# Designing a minibinder against aminoglycoside phosphotransferase

The target is an aminoglycoside phosphotransferase from Pseudomonadota.

Target sequence: MAEWPRGWWPIENLDHRRAFREELEAEVGAGHLLKGMALDAIARRDGSDDYLFAAEDGRVAEVRLTFGNHPERPPWPEAVLYESLEAWRRSRRGDMQN

Starting binder sequence: SKEVDEEIDEEELEEILEKFSKMPEEEKRKKKRKLGFFLLEKGKFKSAEEFEKKDIKSLLEAYREEAKKGSEPVRNFLRGFLA

The two are predicted to dock like this:
Amino acid sequence: MAEWPRGWWPIENLDHRRAFREELEAEVGAGHLLKGMALDAIARRDGSDDYLFAAEDGRVAEVRLTFGNHPERPPWPEAVLYESLEAWRRSRRGDMQN
Amino acid sequence: SKEVDEEIDEEELEEILEKFSKMPEEEKRKKKRKLGFFLLEKGKFKSAEEFEKKDIKSLLEAYREEAKKGSEPVRNFLRGFLA
């Protein structure tokens, strides 16, 4: 059973997921790591601007949103791309065990 | 305690509004938007379009009303506006 790292919460409300997806799309400008990827919001980190987005191909991106609602100059919004949800969970192993 | 210890009275609200009004436009836009998303996650709005129609004072009042409900403690999100 997959569990979320400490401090991370799933985003299950479809309206919330759309709102965060649209914000990411607004921030991703030309030359950004995530440009051209179809992404959907799946989790957020409590007390921070960090969000997890899933791509159709199984990759996930951990993104620090700026909430600027406009294209940012790369590397903003800062993002780390993982090959899969499990790869991201492995990077968070310390948070999983507390 | 986690409950109501972050309650905002009228004097504190005016102080927050004054500090907000002095921020650069980009900072104001970002902070207002962050507050809107916080309230959206609390069920106050169904979309970003809804909170985008509100001014900062309306959003702060919505925050105060959410904090007053008492059933789930609300963190002092707004003190971040002062940092």

All structures and outcomes here are model predictions, untested by experiment.

## 1. Phe37Trp

Q: Does Phe37Trp leave predicted binding better or worse than in the reference, the best design so far (initially the starting binder)?

A: Far worse. In the binder's second helix, Phe37 rests against target Ala19, Phe20 and Phe67. With tryptophan, the model finds no reliable binding arrangement, which suggests that the larger ring does not fit.

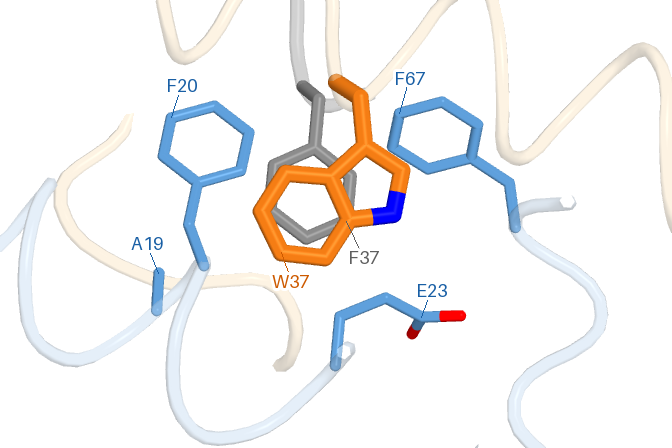
Phe37Trp beside target Ala19, Phe20, Glu23 and Phe67, with the old side chain gray, the new one orange and target residues blue. Each close-up shows one of several predicted models, with close polar atoms joined by dashes; the discussion ignores those that don't recur across predictions.

## 2. Lys30Phe

Q: Does Lys30Phe affect how the binder binds?

A: It seems to: predicted binding weakens greatly. Lys30, also in the second helix, lies along the target loop at Thr66, Phe67 and Gly68. The mutant cannot be placed with confidence. A rigid, uncharged ring may be a poor substitute for a flexible, positive side chain.

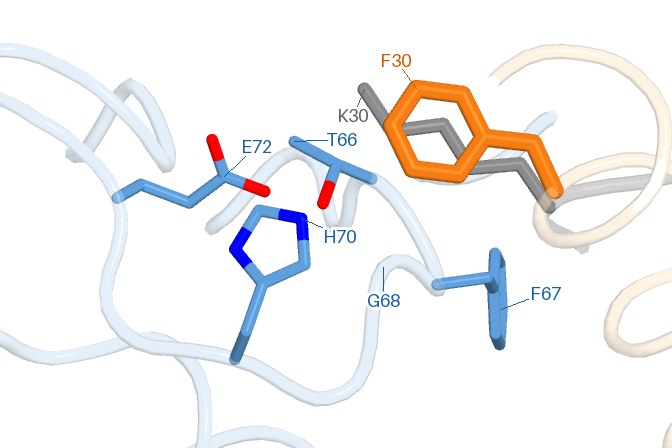
Lys30Phe with target Thr66, Phe67, Gly68, His70 and Glu72.

## 3. Lys30Glu

Q: What happens to predicted affinity when Lys30Glu is introduced?

A: It falls. Glutamate gives up lysine's loop contacts and sits near target Glu72, which probably repels it. Binder Glu26 also stops resting against target His70, and binder Arg33 loses its hydrogen bond to target Asn69.

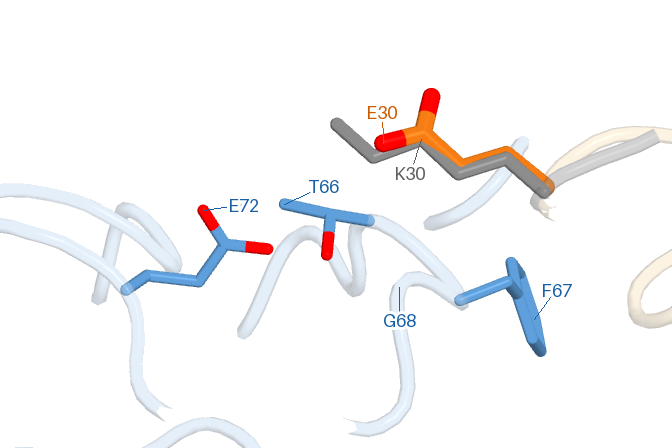
Lys30Glu with target Thr66, Phe67, Gly68 and Glu72.

## 4. Lys46Arg

Q: Is binding predicted to be better or worse with Lys46Arg?

A: Neither; it looks about equal. Lys46, in a binder loop, only grazes target Asp15 and Arg18, whereas arginine forms a salt bridge with Asp15. Binder Glu41 gains a hydrogen bond to target Tyr51, while binder Lys30 loses contact with target Thr66. The mutation is not kept.

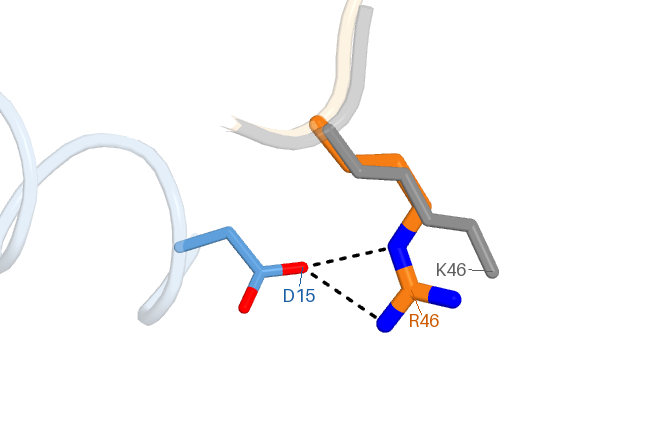
Lys46Arg with target Asp15.

## 5. Phe37Tyr

Q: Does Phe37Tyr affect binding?

A: Apparently so: predicted binding weakens sharply. Tyrosine keeps the contacts with target Ala19, Phe20 and Phe67 and adds a hydrogen bond to Ala19's backbone. However, binder Glu26 no longer rests against target His70, and the bond from binder Arg33 to target Asn69 disappears. Accommodating the hydroxyl may shift the helix.

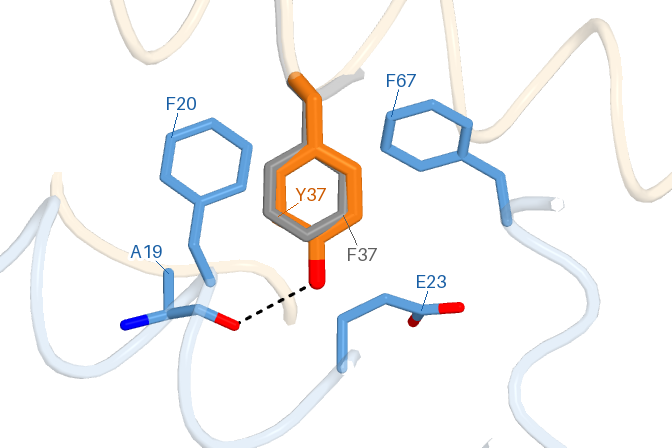
Phe37Tyr with target Ala19, Phe20, Glu23 and Phe67.

## 6. Leu40Val

Q: What happens to predicted affinity with Leu40Val?

A: It falls steeply. At this second-helix position, both residues touch target His16 and make a backbone hydrogen bond with it, so the contacts do not explain the drop. Valine's shorter reach or weaker preference for helices could contribute.

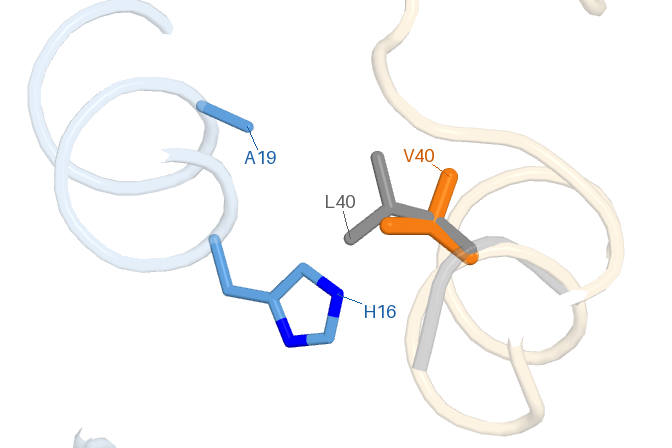
Leu40Val with target His16 and Ala19.

## 7. Lys30Arg

Q: Does Lys30Arg leave predicted binding better or worse?

A: Better. Arginine keeps lysine's contact with target Gly68, hydrogen-bonds to Thr66's side chain and backbone, and forms a salt bridge with Glu72. Binder Glu26 stops resting against target His70 but is also no longer near the like-charged Glu72. Arginine's broad, positive tip probably suits this polar loop better than any other residue tried here. This mutant becomes the reference.

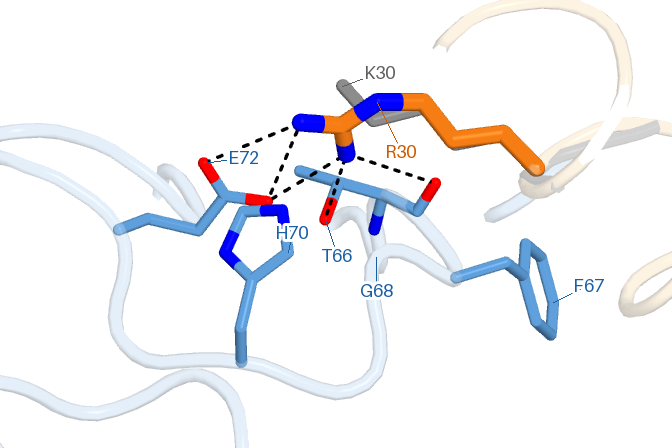
Lys30Arg with target Thr66, Phe67, Gly68, His70 and Glu72.

## 8. Tyr63Leu

Q: Does Tyr63Leu affect binding?

A: It seems to: predicted binding improves. Position 63, in the binder's fourth helix, has no lasting contact with the target before or after. Any benefit is presumably indirect, perhaps through the binder's own fold. The reference now carries both Lys30Arg and Tyr63Leu.

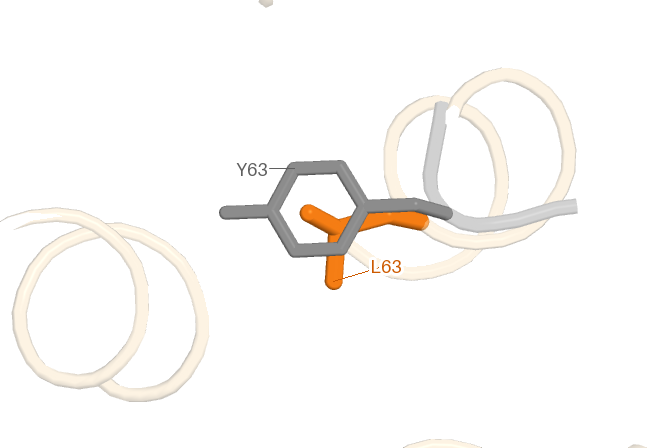
Tyr63Leu, with no target residue near enough to draw.

## 9. Phe51Tyr

Q: What happens to predicted affinity when Phe51Tyr is introduced?

A: It drops sharply. Neither residue at this position in the binder's third helix steadily touches the target, so the contacts offer no explanation. The added hydroxyl might disturb the binder's interior.

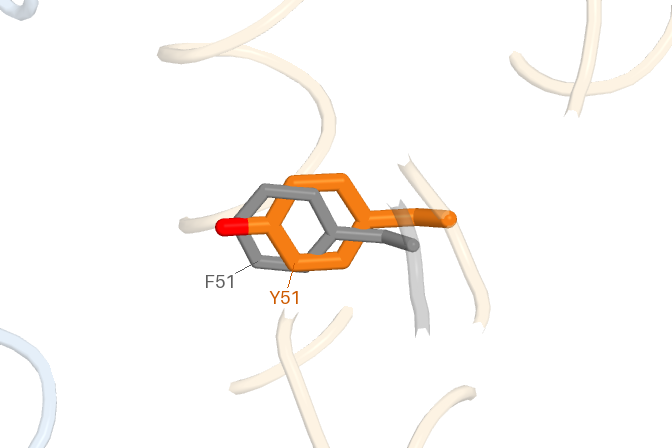
Phe51Tyr, with no target residue near enough to draw.

## 10. Phe37Tyr

Q: In the current reference, does Phe37Tyr make predicted binding better or worse?

A: Worse. Tyrosine retains the ring's contacts, now including target Glu23, and again hydrogen-bonds to Ala19's backbone. Binder Arg33 loses its close fit against target Glu23 and its bond to Asn69. In both backgrounds, the extra hydrogen bond seems to come at a neighbour's expense.

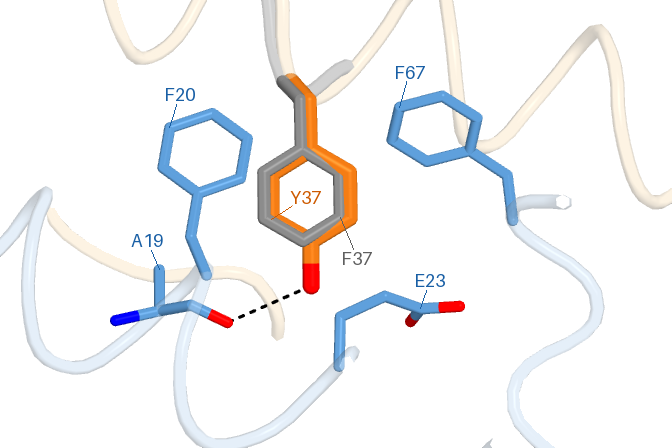
Phe37Tyr with target Ala19, Phe20, Glu23 and Phe67.

## 11. Lys46Arg

Q: Does Lys46Arg affect binding in the current reference?

A: It doesn't appear to; predicted binding is about the same. A glancing contact with target Asp15 again becomes a salt bridge, while binder Glu41 stops nestling against target Arg44. A bridge at the interface's edge may be worth little, since water competes for the charges. Lys46 stays.

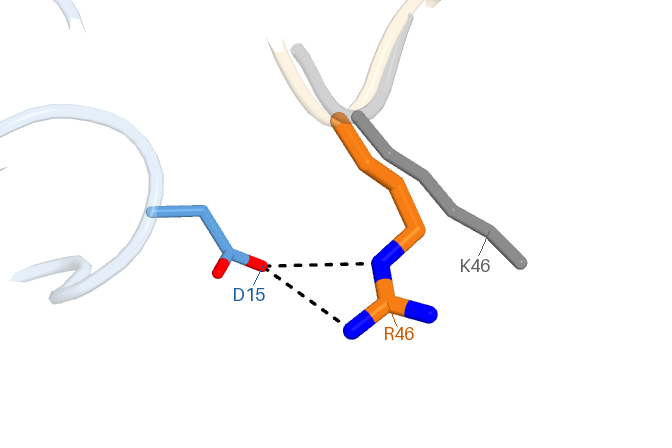
Lys46Arg with target Asp15.

## 12. Lys34Phe

Q: What happens to predicted affinity with Lys34Phe?

A: It falls. Lys34, in the second helix, touches target Phe67 and forms a salt bridge with Asp49. Phenylalanine touches both and Ser48 too, but cannot pair with the charge, a likely cost.

Elsewhere, binder Arg29 meets target Gly68, binder Asn76 hydrogen-bonds to target Asp46, and binder Lys42 nears the like-charged target Arg44. Binder Arg33 and Glu41 lose their close fit against target Glu23 and Phe20, respectively.

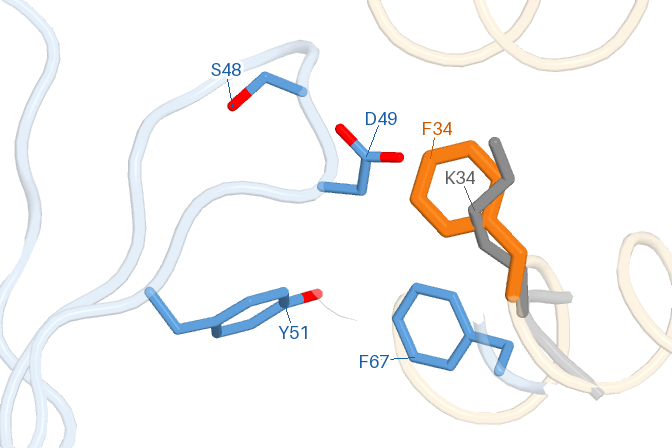
Lys34Phe with target Ser48, Asp49, Tyr51 and Phe67.

## 13. Glu26Leu

Q: Is binding predicted to be better or worse with Glu26Leu?

A: Worse. Glu26, early in the second helix, hydrogen-bonds to target His70. Leucine's side chain cannot do so and makes no lasting target contact. Binder Arg30 also loses the contact it has with target Phe67 in the reference.

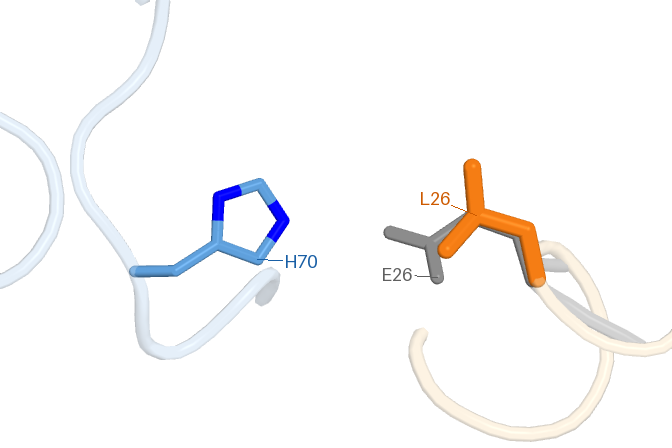
Glu26Leu with target His70.

## 14. Glu26Lys

Q: Does Glu26Lys affect binding?

A: It seems to: predicted binding weakens. As with leucine, the bond to target His70 disappears and binder Arg30 parts from target Phe67. Polarity alone appears insufficient, as His70 probably needs a hydrogen-bond acceptor here.

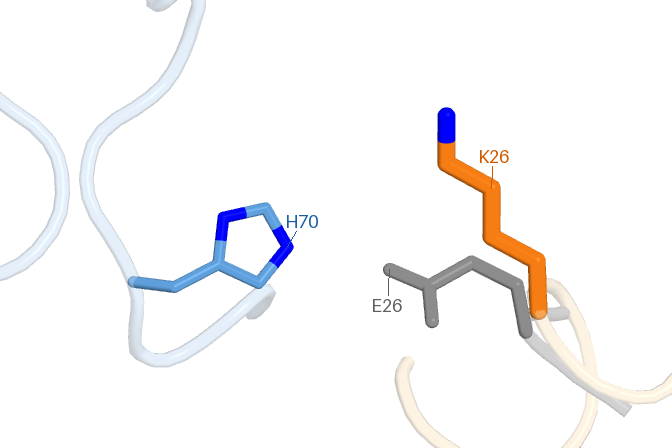
Glu26Lys with target His70.

## 15. Phe37Leu

Q: What happens to predicted affinity when Phe37Leu is introduced?

A: It falls a long way. Leucine still touches target Phe20, Glu23 and Phe67 but misses Ala19. Binder Glu41 loses target Phe20, and binder Lys42 approaches the like-charged target Arg44. Taken with tryptophan and tyrosine, this suggests a site closely matched to phenylalanine's size and nonpolar ring.

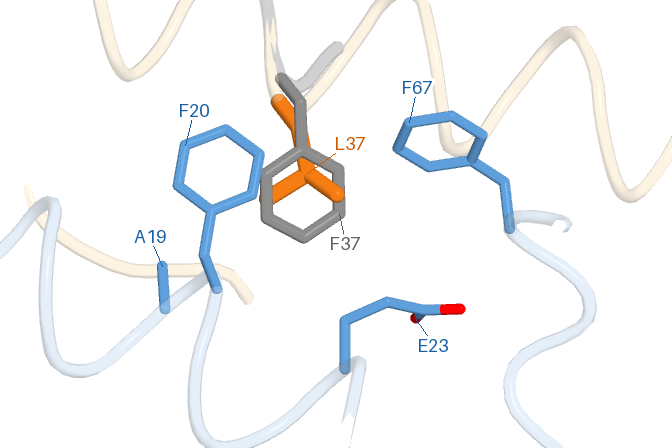
Phe37Leu with target Ala19, Phe20, Glu23 and Phe67.

## 16. Arg29Gln

Q: Does Arg29Gln leave predicted binding better or worse?

A: Neither; it looks about equal. From the second helix, Arg29 only brushes target Gly68 and His70, and glutamine only brushes Phe67. Such light contacts probably contribute little, and the reference stands.

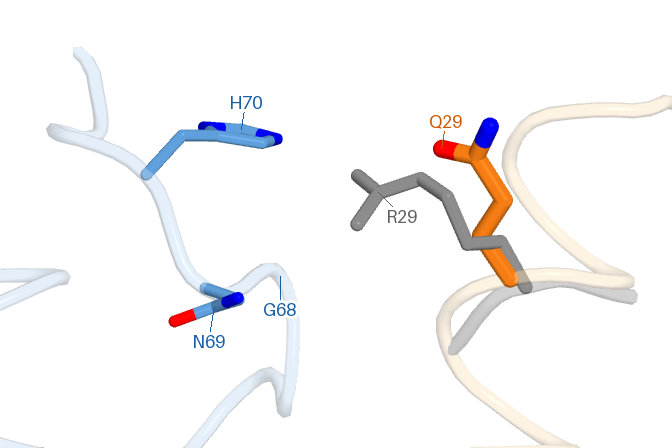
Arg29Gln with target Gly68, Asn69 and His70.

## What this target wants from a binder

The best design carries Lys30Arg and Tyr63Leu. It is predicted to bind better than the starting binder, with a confidently modelled interface.

Final binder sequence: SKEVDEEIDEEELEEILEKFSKMPEEEKRRKKRKLGFFLLEKGKFKSAEEFEKKDIKSLLEALREEAKKGSEPVRNFLRGFLA

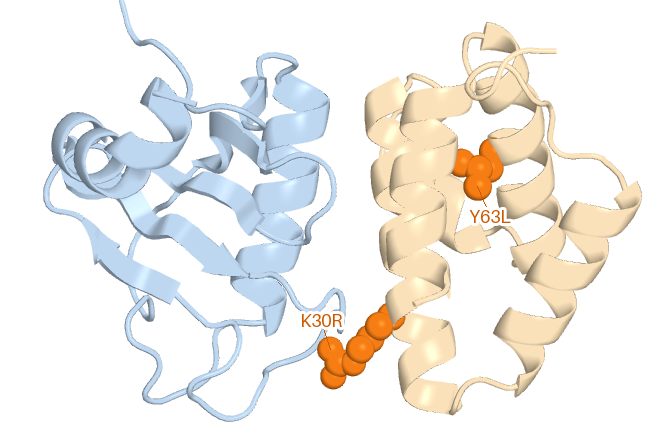
The final complex, with the target pale blue, the binder pale orange and the side chains changed by Lys30Arg and Tyr63Leu as orange spheres.

The binder's second helix carries the interface. The predictions favor phenylalanine at binder position 37, against target Ala19, Phe20, Glu23 and Phe67, and leucine at 40, against target His16. Around these they favor matched polar partners: binder Glu26 for target His70, Arg30 for target Thr66 and Glu72, and Lys34 for target Asp49. Binder Arg33 and Glu41 form salt bridges with target Glu23 and Arg44, respectively, though neither was varied.

Away from the interface, the predictions favor Leu63 and Phe51 in the binder over tyrosine at either position, while the swaps at peripheral positions 29 and 46 make little difference. They argue against resizing or adding a hydroxyl to the binder's ring at 37, putting valine at 40 or an acid at 30, and replacing the charged residues at 26, 30 or 34 with hydrophobic ones.